# Designing a nanobody against a PepSY domain-containing protein

The target is a PepSY domain-containing protein from Nitrososphaerota archaeon.

Target sequence: MGYEHSRKEGSSHKQTPGLIDMLRARETTRKFLQQLHSTVIFKDAVLKKNVWEVTMDVGLIEEQLLHVKVDAYTGRILECA

Starting nanobody, numbered sequentially along the chain: QVQLVESGGGLVQAGGSLRLSCAASGSIFSNYYMGWYRQAPGKQREVVATSDGNTIHLYADSVKGRFTISRDNDKNTVDLQMNNLKPEDTADYYCRAVPDRDGYIDPEYWGQGTQVTVSS

Predicted complex (target, then binder):
């Protein structure tokens, strides 16, 4: 049972300040691209120096890759090309 | 509750320019994507441009290089600068606000539209 009361306490909280995980970066990217593209297929995401580099395929017939950079601290989109 | 009001439409000669503005009566939250859509007579409504809550923009292929969307959080506005206008740009133009989160029934908002006519 126990909960891990192994007291992490508690008080001494180690909190990674504001970093978002891959799932959040991926979904932020998908929602944004869906404003213009009817099909958005996830291909890849890599975290480099606090920036998520997300690759999505927005093509219907032929592949059309978009590369989106998402700030891992704020979740804001920094670049889309 | 947010209301969106478009302005700036009108009649312009081909090759000319117009600037559309979309003013929100409530706060446009940074968690909303803002976009411009258009509907020409006899056609389906189509997306023209969209902006995230910051500085990233997407454009339909038909308007890339000619139209620029811009967002001003201080003025609570989203504008569409339209340059090198063509007769095929003739349409009713609508502003739209869409929540940037999934999973809930958050309201989206549409403006009433502003008419742009480009004469040849």
């Amino acid at each position: 049972m126990g909960y891990e009361h192994s007291r992490k306490e508690g008080s001494s909280h180690k909190q990674t300040p504001g970093l978002i995980d891959m799932l959040r970066a991926r979904e932020t990217t998908r929602k944004f691209l869906q404003q213009l593209h009817s099909t958005v297929i996830f291909k890849d995401a890599v975290l480099k120096k606090n920036v998520w580099e997300v690759t999505m395929d927005v093509g219907l017939i032929e592949e059309q890759l978009l590369h989106v950079k998402v700030d891992a601290y704020t979740g804001r989109i920094l670049e889309c090309a | 509750q947010v209301q969106l009001v478009e302005s700036g439409g009108g009649l312009v000669q081909a090759g000319g320019s117009l600037r559309l503005s979309c003013a929100a009566s409530g706060s446009i939250f940074s968690n909303y994507y803002m976009g411009w859509y258009r509907q020409a007579p006899g056609k389906q409504r189509e997306v023209v441009a969209t902006s995230d809550g910051n500085t990233i923009h997407l454009y339909a292929d038909s308007v890339k290089g000619r139209f620029t969307i811009s967002r001003d959080n201080d003025k609570n506005t989203v504008d569409l600068q339209m340059n090198n206008l063509k007769p095929e740009d003739t349409a009713d133009y609508y502003c739209r606000a869409v929540p940037d989160r999934d999973g809930y029934i958050d309201p989206e908002y549409w403006g009433q539209g502003t008419q742009v006519t480009v004469s040849s």

Nothing here was measured: all structures and binding effects are a model's predictions.

## The CDR3 loop

Problem: How does Asp102Asn affect the binder's recognition of the target?

Solution: Predicted recognition suffers, so the starting design remains the template, the best design so far. Binder Asp102 forms a salt bridge with target Lys31 but also lies near the like-charged Glu27. Neutral asparagine gives up both, and the mutant cannot be placed confidently. The attraction probably outweighs the repulsion.

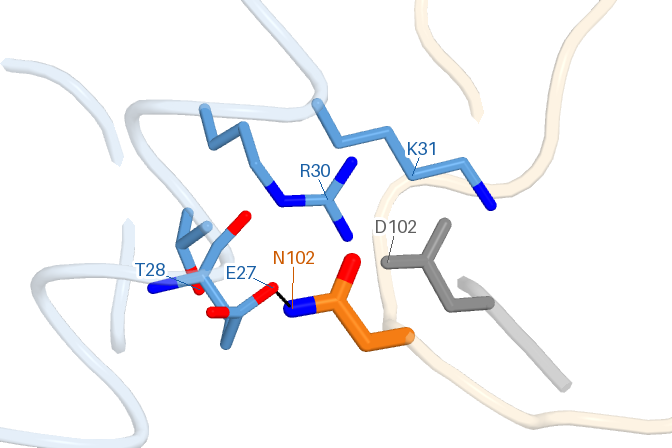
Asp102Asn near target Glu27, Thr28, Arg30 and Lys31, with the old side chain gray, the new one orange and target residues blue. Each close-up shows one of several predicted models, with close polar atoms joined by dashes; a bond that most other predictions lack is treated as absent in the text.

Problem: Would you keep or drop Arg101Lys?

Solution: Drop it; predicted binding suffers. Binder Arg101 only grazes target Lys31, and lysine preserves its charge, yet the mutant's position is uncertain. The contacts do not explain this loss.

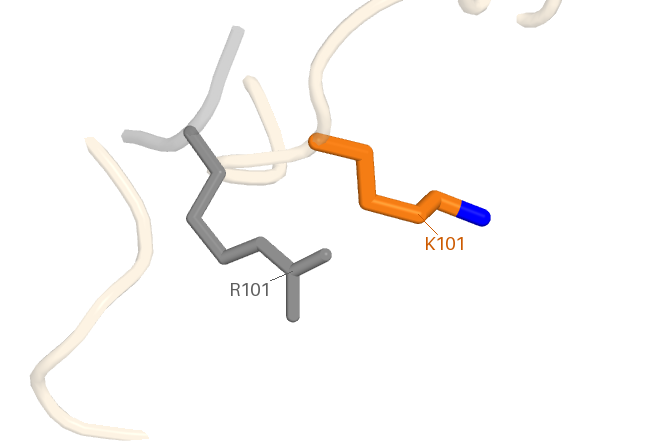
Arg101Lys, with no target residue close enough to draw.

Problem: After Asp102Met, how well should the nanobody bind?

Solution: Probably less well than the template. No dependable binding mode emerges. Methionine offers hydrophobic surface but cannot pair with target Lys31, again suggesting that charge matters here.

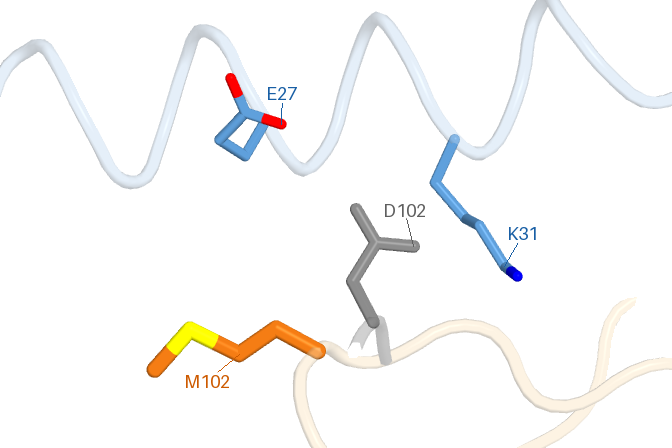
Asp102Met beside target Glu27 and Lys31.

## Around the target's Phe32

Problem: Is it true that Asp52Glu/Asn54Arg would leave binding unaffected?

Solution: No, it is predicted to drop. In CDR2, Asp52 rests against target Phe32, while Asn54 brushes target Arg76. The mutant has no reliable placement. A longer acid beside an aromatic ring could be unfavorable, as could one arginine near another, but the two effects cannot be separated.

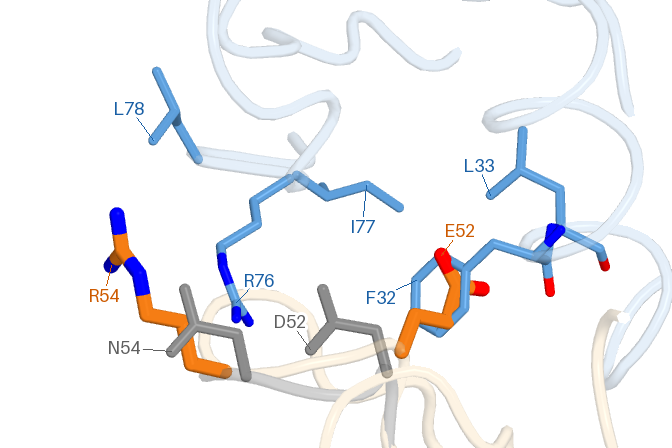
Asp52Glu/Asn54Arg near target Phe32, Leu33, Arg76, Ile77 and Leu78.

Problem: What does Tyr33Trp do to recognition?

Solution: Modelled recognition worsens. Tyr33, in CDR1, lies against Lys31, Phe32 and Gln35 of the target helix. With tryptophan the complex becomes uncertain, perhaps because the double ring is too bulky.

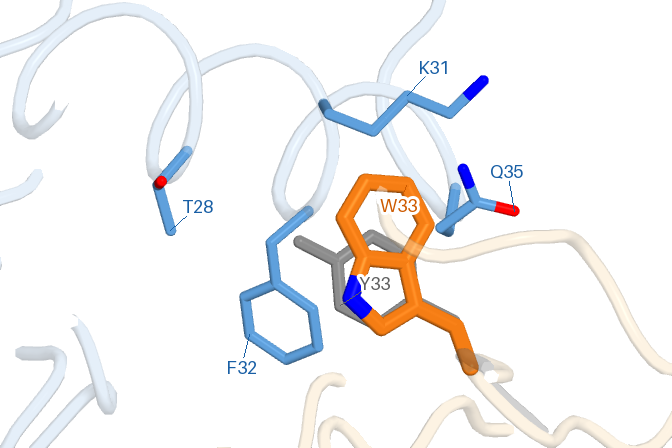
Tyr33Trp among target Thr28, Lys31, Phe32 and Gln35.

Problem: Should Thr50Asn be kept?

Solution: No; expected binding weakens. Thr50, in CDR2, touches target Phe32 and Gln35, and the mutant does not dock convincingly. Asparagine is more polar and lacks threonine's methyl group, so it may suit the aromatic ring less well.

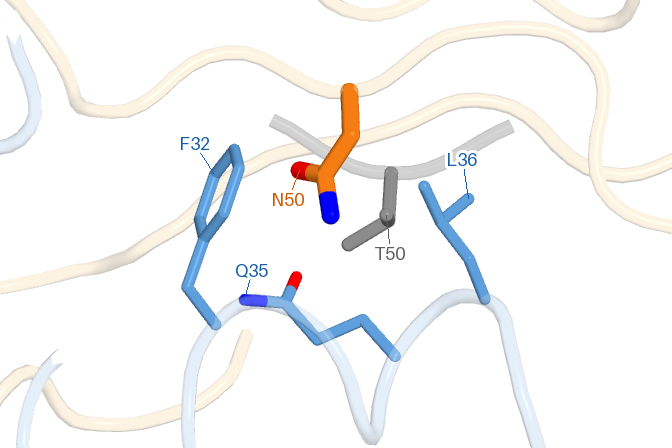
Thr50Asn beside target Phe32, Gln35 and Leu36.

Problem: How well should the nanobody bind after Asp52Ala/Arg101Phe?

Solution: Better, by prediction, and this mutant becomes the template. Ala52 keeps the contact with target Phe32 and adds Ile77, while Phe101 settles against target Arg24 and Glu27. Binder Tyr33 leaves Gln35, reaches Ile77 and hydrogen-bonds to Thr28, as does the backbone of binder Asp100.

Removing an acid from a hydrophobic patch may help, as may removing a positive charge near Arg24 and Lys31. Neither replacement is tested alone, so neither can take the credit.

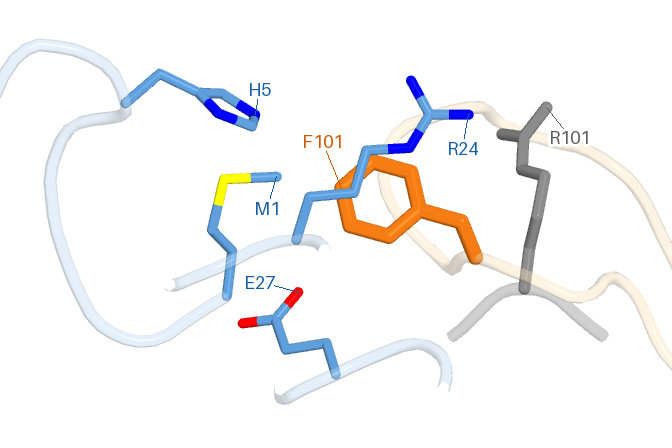
Arg101Phe near target Met1, His5, Arg24 and Glu27.

Problem: Would binding be indifferent to Tyr33Arg?

Solution: No, it is predicted to fall sharply. Binder Tyr33 now hydrogen-bonds to target Thr28 and nestles against that residue, Lys31, Phe32 and Ile77. The arginine mutant finds no trustworthy fit. A positive charge is probably unwelcome between hydrophobic side chains and a lysine.

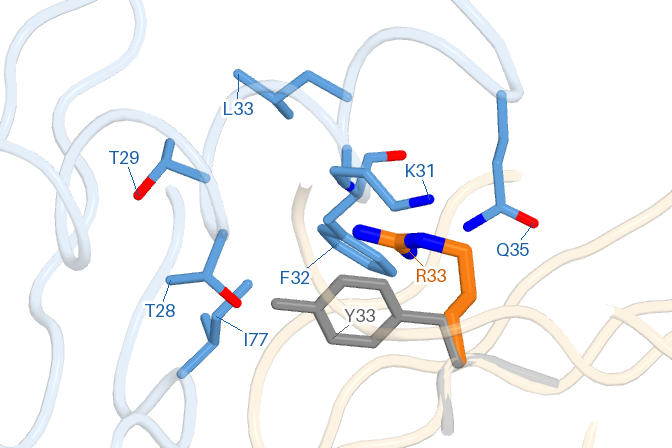
Tyr33Arg among target Thr28, Lys31, Phe32, Gln35 and Ile77.

## CDR3 along the target helix

Problem: How does Pro99Ala/Gly103Pro affect recognition?

Solution: Predicted recognition suffers greatly. The backbone of binder Pro99 hydrogen-bonds to target Lys31, whereas Gly103 makes no lasting contact. The mutant's placement is unresolved. Removing one proline and adding another may reshape the loop, though this pair cannot show which replacement matters.

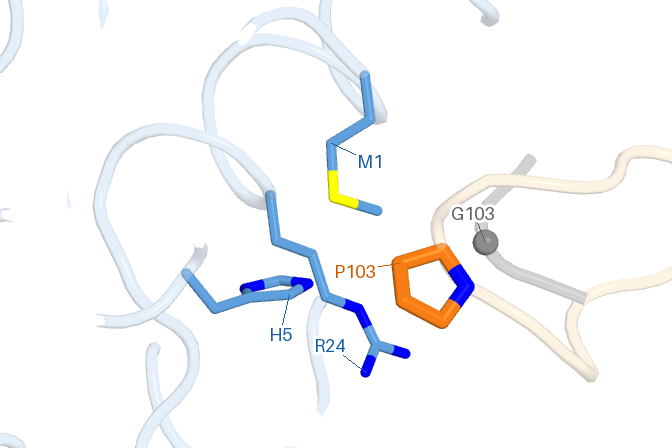
Gly103Pro near target Met1, His5 and Arg24.

Problem: Would you keep or drop Val98Ile?

Solution: Keep it; predicted binding improves, making this the new template. Binder Val98 only skims target Lys31 and Gln35, but isoleucine sits against Gln35. Framework Val47 also gains contact with Gln35, and binder Thr50 hydrogen-bonds to it while touching Phe32. The extra carbon seems to fill a gap and help seat the helix.

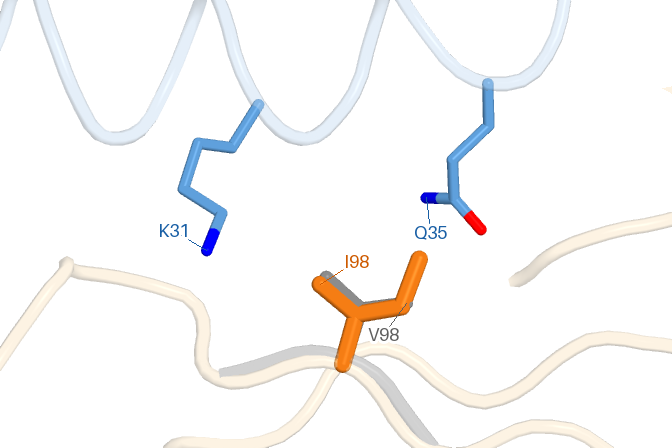
Val98Ile beside target Lys31 and Gln35.

## The hydrophobic patch

Problem: After Leu58Val, how well should the nanobody bind?

Solution: Much less well, the model predicts. Leu58, in CDR2, spans target Phe32, Leu33 and Leu36. Valine leaves the binding mode in doubt. It is hydrophobic too, but shorter and branched closer to the backbone, so it probably cannot cover this patch.

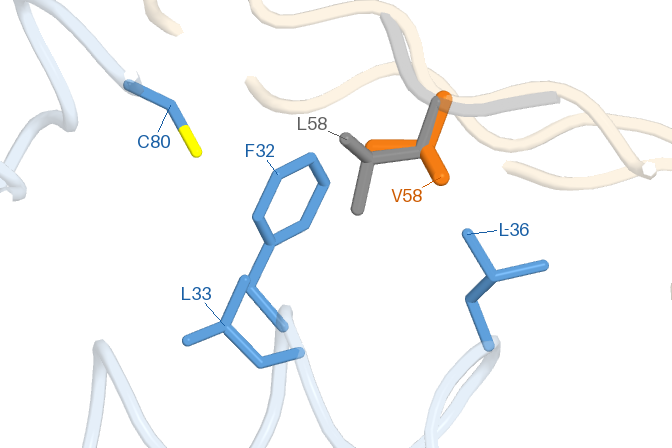
Leu58Val facing target Phe32, Leu33, Leu36 and Cys80.

Problem: Is it true that Tyr33Phe would leave binding unaffected?

Solution: No, predicted binding rises greatly, and the mutant becomes the template. Phe33 keeps the contacts with target Lys31, Phe32 and Ile77 but loses the hydrogen bonds to Thr28, including one to its backbone. Those bonds may not have repaid the cost of taking a hydroxyl out of water. Taken with tryptophan and arginine, this suggests a site suited to a single nonpolar ring.

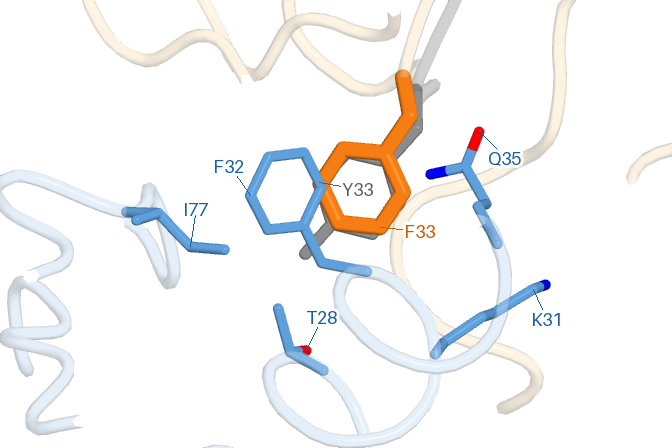
Tyr33Phe among target Thr28, Lys31, Phe32, Gln35 and Ile77.

## Around the target's Thr28 and Lys31

Problem: What does Pro99Leu do to recognition?

Solution: Modelled recognition deteriorates badly. Leu99 loses proline's backbone hydrogen bond to target Lys31 and makes no stable contact. The Asp100 backbone bond to Thr28 also goes, along with the packing of Phe101 on Arg24 and of Asp102 on Lys31. Binder Asp106 gains a salt bridge to Lys31, evidently too little to compensate. Proline probably holds CDR3 in shape.

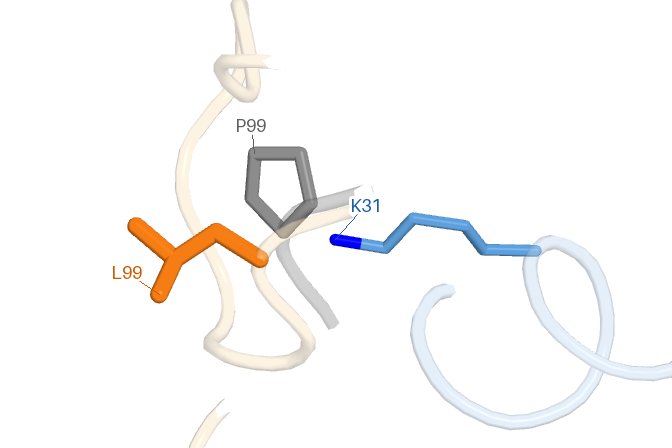
Pro99Leu beside target Lys31.

Problem: Should Pro99Ala be kept on its own?

Solution: No; expected binding falls steeply. The same contacts vanish as with leucine, although binder Asp100 and Asp106 both gain salt bridges to target Lys31, and the Asp100 side chain bonds to Thr28. Since small and large substitutes both fare poorly, proline's backbone constraint is a likelier explanation than size.

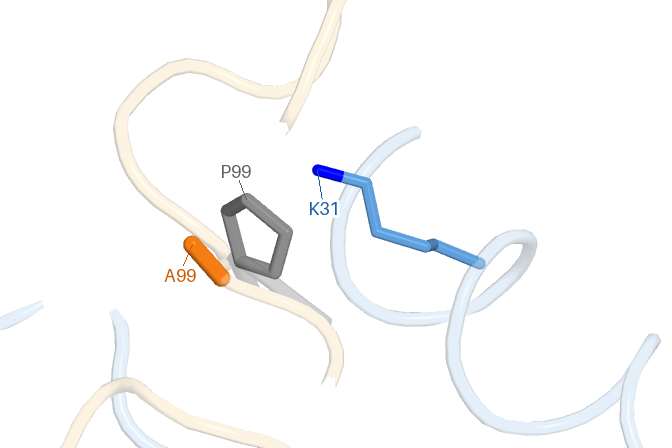
Pro99Ala beside target Lys31.

Problem: How well should the nanobody bind after Asp100Glu?

Solution: Probably about as well as before, so the template stays. Glu100 retains the backbone hydrogen bond to target Thr28 and reaches far enough for a salt bridge with target Arg76. However, binder Arg71 now lies near Arg76 too, and that repulsion may cancel the gain.

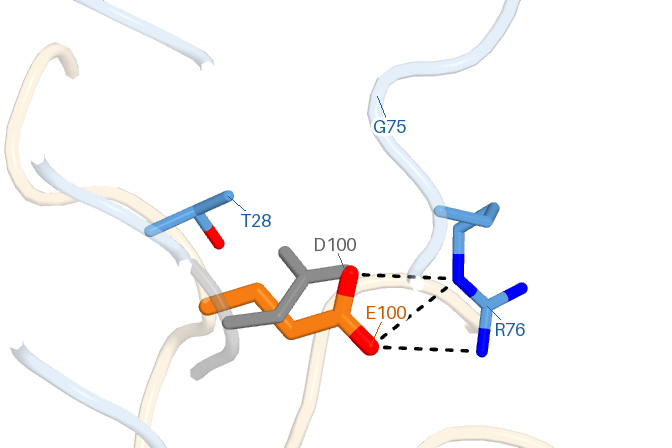
Asp100Glu near target Thr28, Gly75 and Arg76.

Problem: Would Asp102Gln leave binding unchanged?

Solution: No, it is predicted to drop. Binder Asp102 lies against target Lys31 and forms a salt bridge with it, whereas Gln102 holds no persistent contact. As with asparagine and methionine, the missing negative charge is the likely cause.

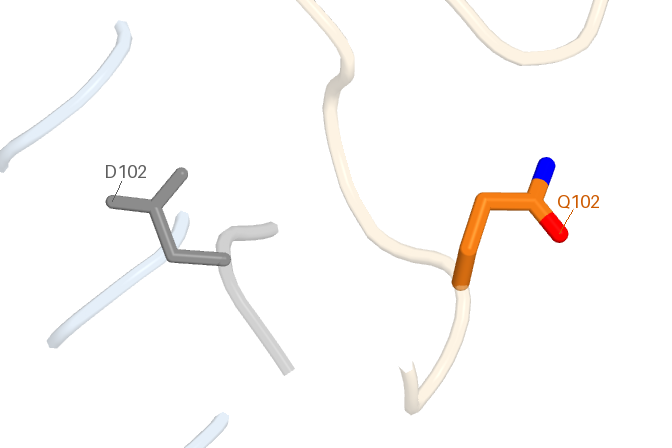
Asp102Gln, with no target residue close enough to draw.

## What the target wants

The best design carries Tyr33Phe/Asp52Ala/Val98Ile/Arg101Phe. It is predicted to bind far better than the starting nanobody, with a confidently modelled interface.

Final sequence: QVQLVESGGGLVQAGGSLRLSCAASGSIFSNYFMGWYRQAPGKQREVVATSAGNTIHLYADSVKGRFTISRDNDKNTVDLQMNNLKPEDTADYYCRAIPDFDGYIDPEYWGQGTQVTVSS

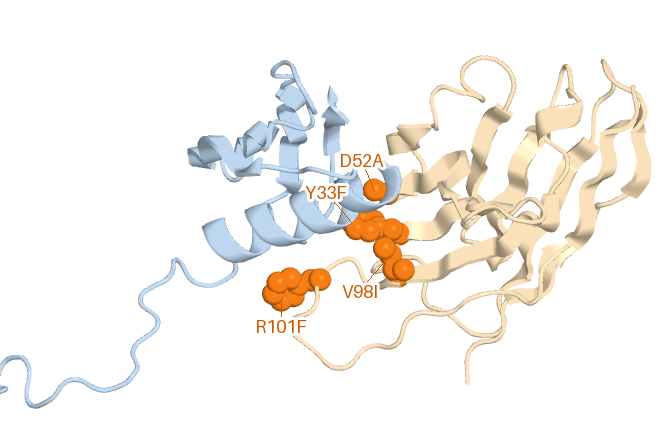
The final complex, with the target pale blue, the binder pale orange and side chains that differ from the start as orange spheres.

The predictions favor nonpolar cover for the target's Phe32 and Ile77. Binder Phe33, Ala52 and Ile56 touch both, and Leu58 adds to the packing on Phe32. Beside target Gln35 they favor isoleucine at 98 and threonine at 50, with framework Tyr37 hydrogen-bonding to Gln35 and Val47 also touching Leu36.

In CDR3 they favor proline at 99, apparently to present the backbone to target Lys31 and Thr28, and aspartate at 102 to pair with Lys31. Position 100 accepts either acid. Phe101 rests on target Arg24, though its benefit is seen only together with Ala52.

The predictions argue against extra bulk, charge or a hydroxyl at 33, asparagine at 50, a shorter side chain at 58, replacing Pro99, and neutralizing Asp102. A new salt bridge does not guarantee better predicted binding, and giving up hydrogen bonds can pay when the hydrophobic packing remains.